Replacements in a minibinder against GldH

The binder covered a patch of strands and adjoining loops on the gliding motility lipoprotein GldH from a Flavobacteriales bacterium, a surface that mixes aromatic and charged side chains. All structures and effects on binding were computational calls, based on how a model judged the interface, and none was measured.

Target sequence: MTNRHVFITALVTLTLFVSSCDQEQFFFEAKVIEQGEWPLDYSPFFSFNTTDTSSYLDFYLDIRNNEKYRYRNIYTFIDMTFPNGRQLKDTIHFPNMATSDGAWTGKGIGGSYDNSILYKSRKKLPLPGDYKIKVTHAMRDTVLVGIEKVGIHIDLHNAK

Starting binder, 63 residues: DEELIKELSELAEEYPKEALDKISKKMEEILKEGGGRELYFRLRRLFHKYRKKNPGYPIDPFN

Predicted complex (target, then binder):
Amino acid sequence: MTNRHVFITALVTLTLFVSSCDQEQFFFEAKVIEQGEWPLDYSPFFSFNTTDTSSYLDFYLDIRNNEKYRYRNIYTFIDMTFPNGRQLKDTIHFPNMATSDGAWTGKGIGGSYDNSILYKSRKKLPLPGDYKIKVTHAMRDTVLVGIEKVGIHIDLHNAK
Amino acid sequence: DEELIKELSELAEEYPKEALDKISKKMEEILKEGGGRELYFRLRRLFHKYRKKNPGYPIDPFN
């Protein structure tokens, strides 16, 4: 009898955790930066296929930094290749990975901090087919120390 | 762009710290304005070339 109440309570708790997702994700992928050392000639790339040309999408750059990162900001180049071979080339500046007092603004504990940077809002993909996104750091360092992951996520822009 | 790279290269041979400051400033201007990707890469290569010759010059963050 007591085991049944514990089981039901655990099941309800698990159900509540699963139900807490409230954004519709169109795409997500992240690449681990080996040893947290991002060379200037390494460009993580991400690819997806879609037939959806009517949904409004929000594009995010995801960056995980650790305590070894030496700057408050980051510049990246984000290049998107469309199914017809056309490219869009963006320079993305995130000025606030840390506050002026040096506190990391990313989410996390234990020395790793996740930053999600909206860089395109309410955009449609104009063509069906294969898309590629390439990310390169645009800092002056030959190896950018303290970056553990680089990712792209794209959400459906829903009226909620 | 060719003229700027030539001028900065010549400056870097005589006054490397001043040249590295100017290169870094121009790189930041390009990043803030957008475009100029090819010039940015040329300036970054030039920066690394002369920074290797002047290891005391810091890699400072862009503001």

The binder met this patch with its second and third helices and its C-terminal loop. Each mutant was made from, and compared with, the best design so far, called the parent sequence.

The first mutant changed L to I at position 31, where the helix 2 leucine rested against target Y75, F77 and T91. The mutation was predicted to compromise affinity, and it was dropped. No reliable bound arrangement emerged. Isoleucine is similarly hydrophobic but branches closer to the backbone, so shape may have mattered here.

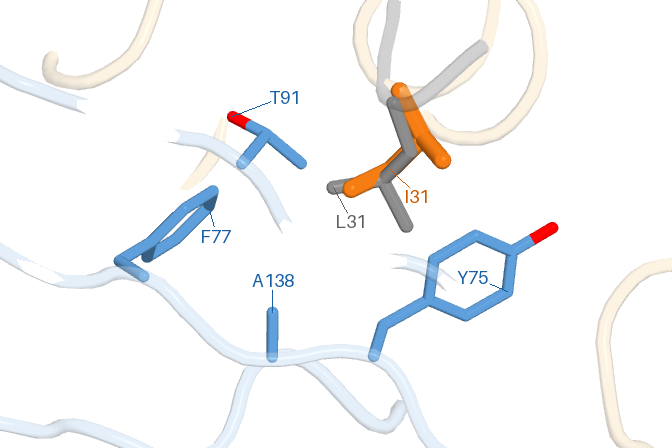
L to I at position 31, with the old side chain gray, the new one orange and target Y75, F77, T91 and A138 blue. The close-ups each come from a single predicted structure, whose polar contacts are dashed; the text counts only contacts that most of the models share.

Next came L to E at position 31, D to P at 60 and P to D at 61. In the binder's loop, D60 had made a backbone hydrogen bond to target R140, and P61 had leaned on target Y71. With these replacements, predicted affinity decreased sharply, and the parent sequence stayed. The binder could not be placed with confidence, perhaps because two acids had replaced nonpolar groups facing aromatic rings.

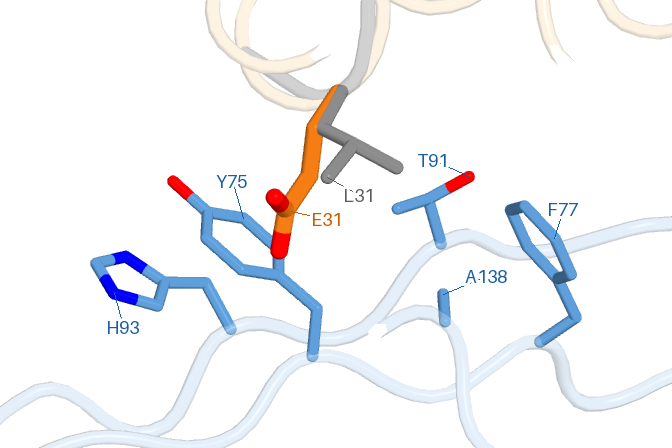
L to E at position 31, overlaid on the parent's pose near target Y75, F77 and T91.

K to I at position 32 altered a helix 2 lysine that only grazed target Y75. Honestly, the mutant looked like a wash in the prediction, and it was not kept. Isoleucine also just brushed that tyrosine, suggesting a peripheral position. Binder F62 lost its backbone hydrogen bond to target N73 at no evident cost.

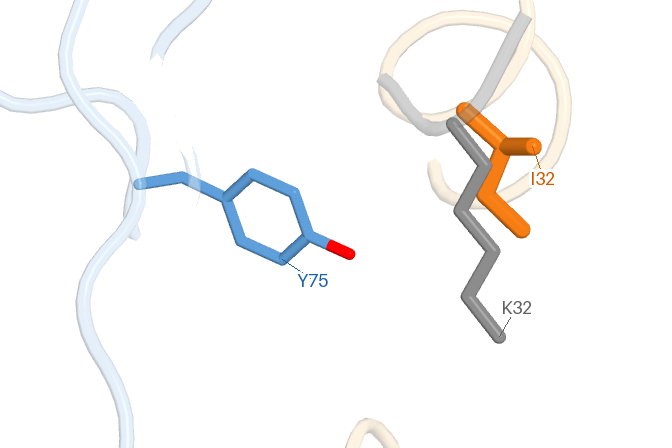
K to I at position 32, beside target Y75.

Another mutant combined R to S at position 37, R to K at 44 and F to A at 62. On helix 3, R37 had lain against target F77 and formed a salt bridge with target D79, while R44 hydrogen-bonded to the target backbone at H137 and M139. Binder F62 had contacted target N73, Y75, M139 and R140. With these changes, the binder was expected to bind far less tightly, and all were discarded. Its placement was uncertain. Three smaller side chains probably gave up too much contact, though none could be singled out.

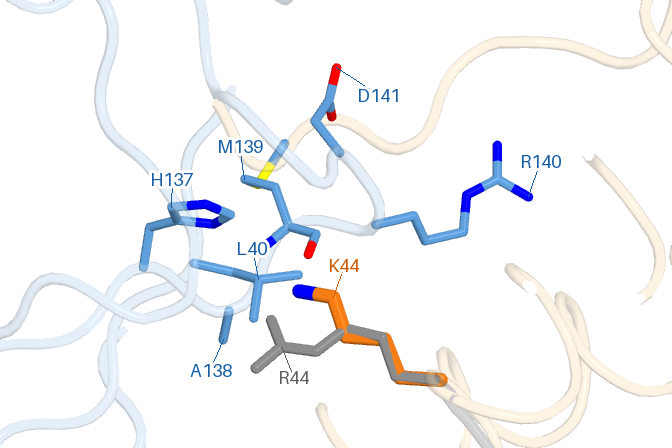
R to K at position 44, overlaid on the parent's pose near target L40, H137 and M139.

S to N at position 24 came with L to K at 31 and R to Q at 37. The helix 2 serine had hydrogen-bonded to target R140, and the other two residues both touched target F77. When the binder carried all three, its computed affinity fell steeply, so the parent sequence stood. No dependable complex was found. Charge in place of the leucine was one plausible cause.

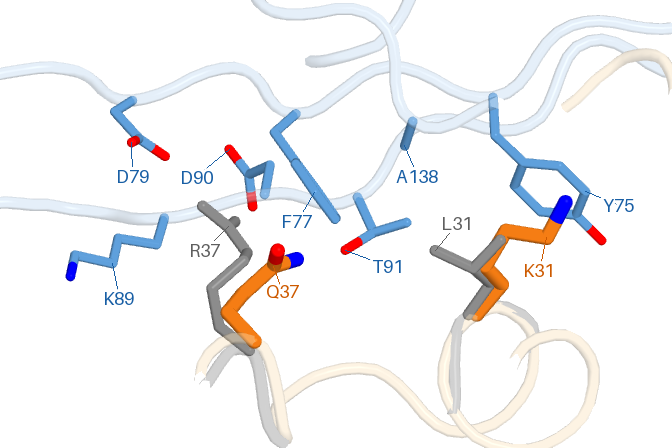
R to Q at position 37 and L to K at 31, overlaid on the parent's pose near target Y75, F77 and D79.

H to N at position 48 was paired with N to Q at 63. The helix 3 histidine had hydrogen-bonded to the backbone of target R140 and touched target T142, while the terminal asparagine skimmed target N73. The pair boosted predicted affinity, and this mutant became the parent sequence. Binder N48 kept the hydrogen bond without the packing, and Q63 remained marginal. A compact amide may have suited that target loop, but the contacts did not explain the gain.

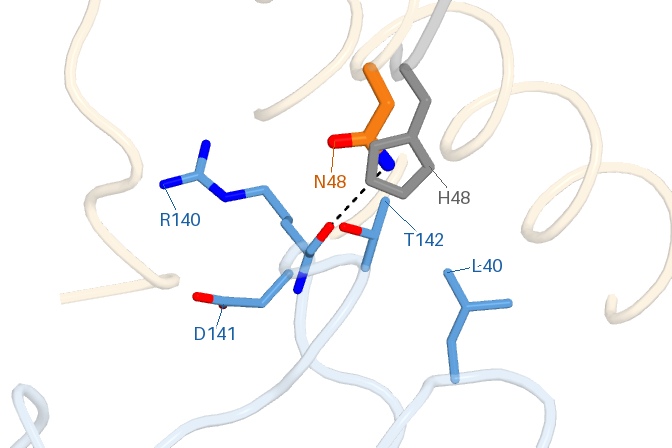
H to N at position 48, with target R140, D141 and T142.

The next replacements were L to R at position 31, which sat on target Y75 and F77, and P to R at 58, a loop position without lasting target contact. In this event, affinity was predicted to decrease, and neither was retained. Binder R31 reached the backbone of target A138 with a hydrogen bond, but it left F77 and approached the target's positive R140. The binder's loop also lost contacts with target Y71, Y75 and R140. Repulsion and lost packing probably outweighed the new contacts.

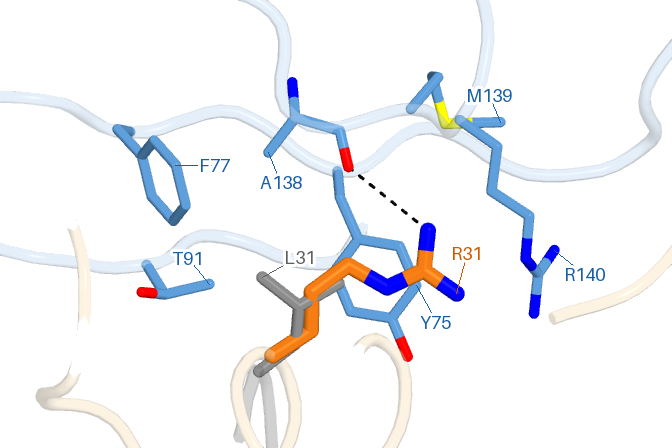
L to R at position 31, with target Y75, F77, A138 and R140.

R to L at position 37 was tried alone. Besides meeting target F77 and D79, the arginine in this parent hydrogen-bonded to the backbone of target D90. The mutant looked like a large step backward in the model and was set aside. It had no trustworthy pose. Leucine's side chain cannot form hydrogen bonds, which suggested that this site needed a polar partner.

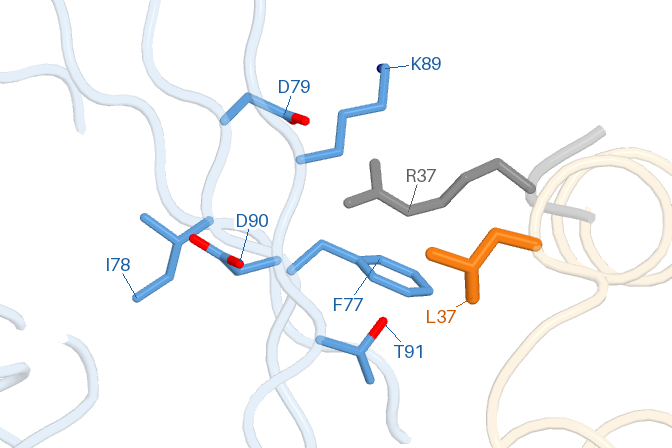
R to L at position 37, with target F77, D79, K89 and D90.

R to Q at position 37 was then combined with D to E at 60 and F to P at 62. Binder R37 had the contacts just described, D60 had its backbone bond to target R140, and F62 lay against target Y75 and R140. With this trio, the binder was expected to bind much more tightly, and it became the parent sequence. Binder Q37 hydrogen-bonded to target D79 and nestled against target F77 and K89. The longer E60 formed a salt bridge with target R140 and touched target Y71 and M139, despite nearing the target's acidic D141. Binder P62 made no consistent contact, while E28 gained a salt bridge to target R140. Better charge pairing around that arginine may have helped, but no replacement was isolated.

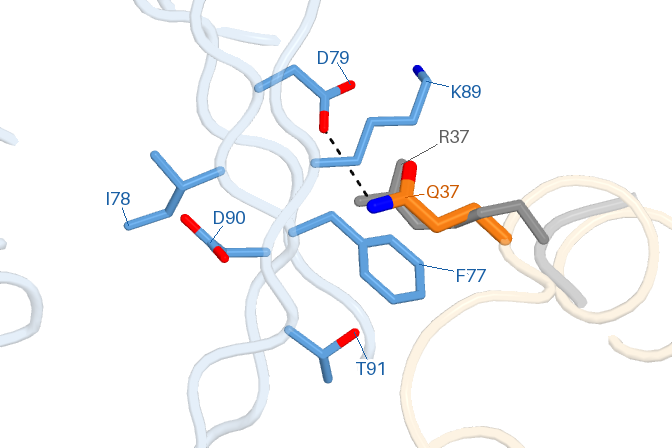
R to Q at position 37, with target F77, D79 and K89.

E to M at position 28, R to W at 44 and I to L at 59 followed. Binder E28 had paired with target R140, R44 had engaged target L40, H137, M139 and R140, and the loop residue I59 had met target R140 and D141. With the binder carrying these, modelled affinity fell a long way, and they were rejected. No convincing pose remained. Methionine cannot keep a salt bridge, and tryptophan probably could not reproduce arginine's hydrogen bonds.

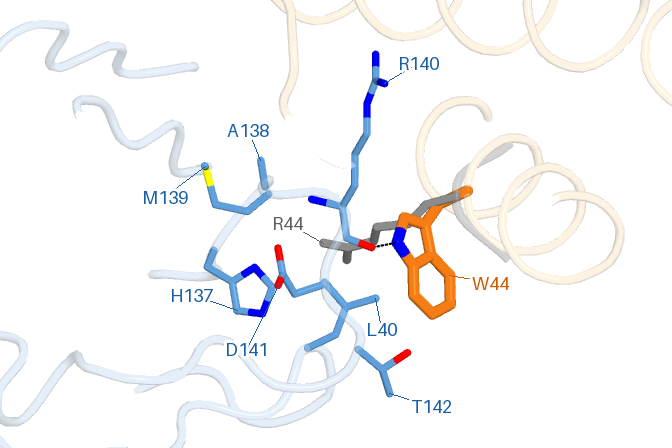
R to W at position 44, with target L40, H137, M139 and R140.

G to P at position 35 accompanied I to T at 59. The glycine, in the loop between helices, had scarcely reached target T91, while the isoleucine lay against target R140 and D141. The pair severely compromised predicted affinity and was dropped. The binding geometry was unresolved. Proline may have strained the turn, or threonine may have offered too little nonpolar surface.

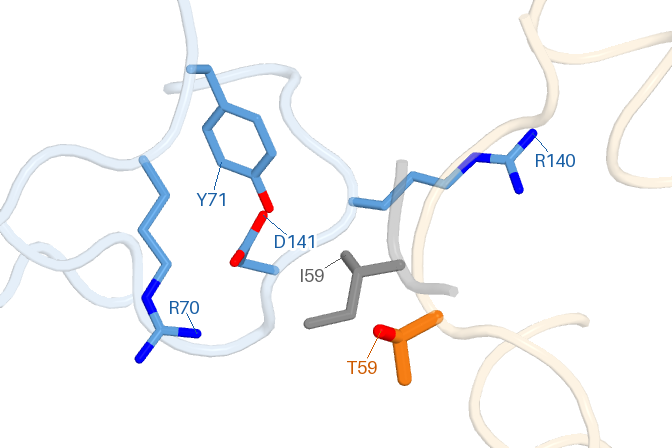
I to T at position 59, with target R70, Y71, R140 and D141.

E to D at position 28 shortened the helix 2 acid that paired with target R140. In this case, affinity was predicted to increase, and the mutant became the parent sequence. The salt bridge survived, although binder S24 and M27 let go of that arginine. Binder R44 gained a hydrogen bond to target H137, E60 gained a backbone bond to target R140, and P61 returned to target Y71. The shorter acid may have let the binder settle more favorably.

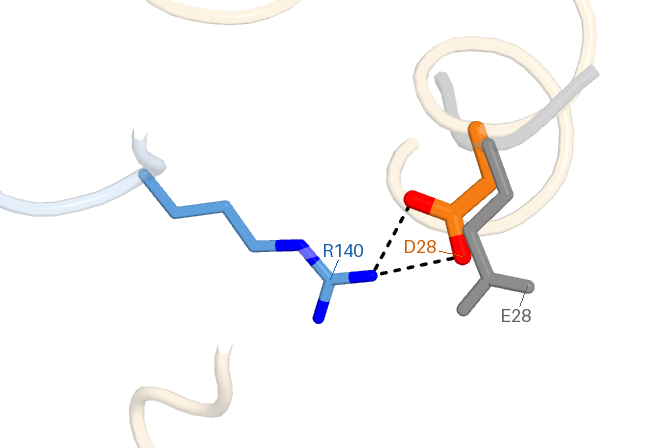
E to D at position 28, beside target R140.

R to A at position 45 trimmed a helix 3 residue with no persistent target contact. The computed result looked like a wash, and the parent sequence was unchanged. Alanine likewise stayed clear of the target, probably explaining the tolerance, although binder R44 lost a hydrogen bond to target H137 and its packing against target R140.

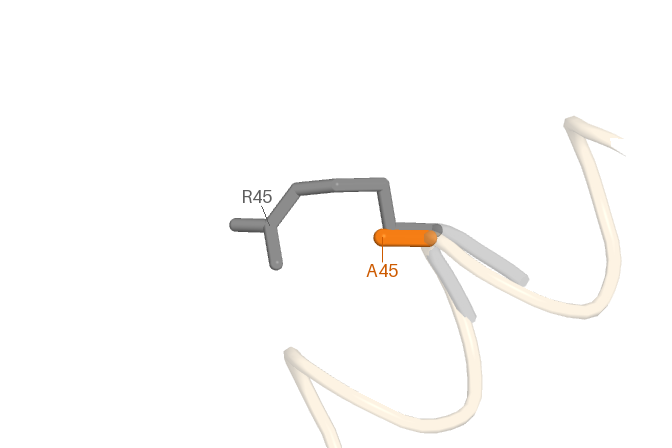
R to A at position 45, with no target residue near enough to draw.

P to T at position 61 went with P to L at 62. In this parent, P61 touched target Y71, and P62 now lay against target Y75, M139 and R140, with a backbone hydrogen bond to target N73. With both replaced, the binder was expected to bind much less tightly, so the prolines stayed. Binder T61 hydrogen-bonded to target R140, but L62 found no stable partner. The prolines had probably held the loop in a shape that fitted the surface.

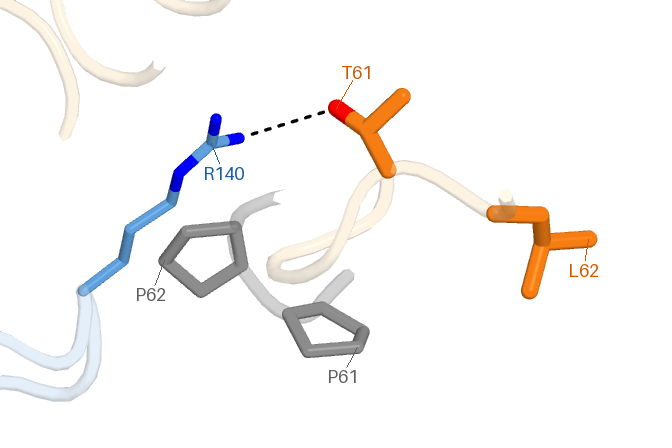
P to T at position 61 and P to L at 62 near target R140, with the parent overlaid on the mutant's pose.

L to W at position 31 was tested with Q to M at 37. The leucine had covered target Y75 and F77, and the glutamine had met target F77, D79 and K89. When the binder carried both, predicted affinity fell greatly, and neither was kept. No pose was reliable. Tryptophan may have been too bulky, and methionine could not donate the hydrogen bond to target D79.

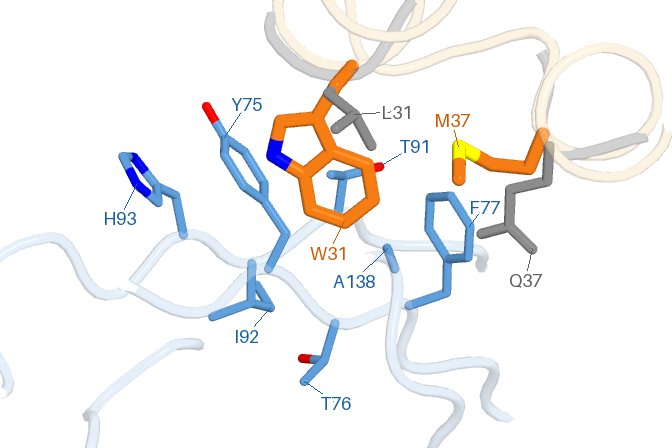
L to W at position 31 and Q to M at 37, overlaid on the parent's pose near target Y75, F77 and T91.

N to D at position 48 was joined by P to Y at 61. The asparagine had hydrogen-bonded to target T142 and the backbone of target R140, while the proline rested on target Y71. These replacements heavily compromised computed affinity and were discarded. The complex was poorly defined. Aspartate lacks the amide donor and might have been repelled by target D141, while tyrosine might have disturbed the binder's loop.

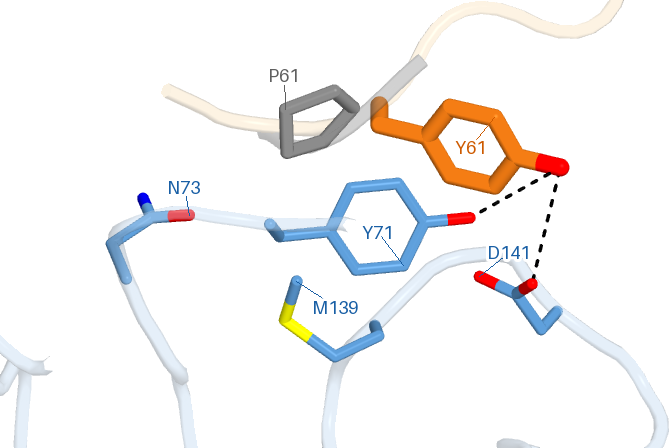
P to Y at position 61, with target Y71, N73, M139 and D141.

L to E at position 31, Q to M at 37 and P to L at 61 changed residues that together touched target Y71, Y75, F77, D79 and K89. With this combination, affinity was expected to decrease markedly, and the parent sequence stood. The model settled on no clear placement. Charge against the aromatic rings, a lost hydrogen bond and a looser loop could each have contributed.

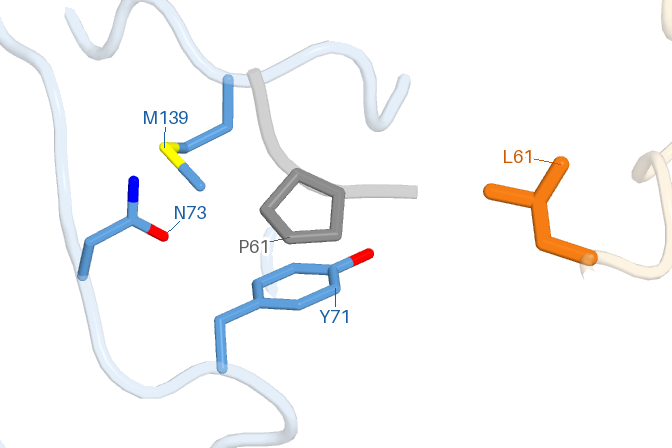
P to L at position 61, overlaid on the parent's pose near target Y71, N73 and M139.

The best design overall carried E to D at position 28, R to Q at 37, H to N at 48, D to E at 60, F to P at 62 and N to Q at 63. It was predicted to bind far better than the start, with a confidently modelled interface.

Final sequence: DEELIKELSELAEEYPKEALDKISKKMDEILKEGGGQELYFRLRRLFNKYRKKNPGYPIEPPQ

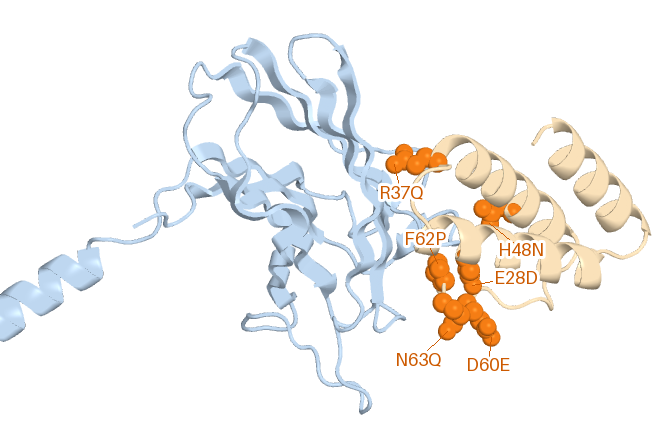
The whole final complex, with the target pale blue, the binder pale orange and side chains that differ from the start as orange spheres.

The predictions favored a binder that surrounded target R140 and its loop, with a short acid at position 28, hydrogen-bond donors such as R44 and N48 facing the target backbone, and nonpolar packing from F47 and I59. Over target Y75 and F77, they favored leucine at 31, supported by binder Y40 and F41, which like F47 were never varied. Position 37 appeared to need a side chain able both to pack and to bond with target D79, as glutamine did. In the binder's loop, E60, P61 and P62 were favored together, with the prolines against target Y71 and Y75.

The clearest things to avoid, from single replacements, were isoleucine at 31 and leucine at 37. Combined replacements also argued, less directly, against charge or bulk at 31, methionine at 37, an acid at 48, and changes to binder R44, I59 or P61. The replacements at positions 32 and 45 made little predicted difference.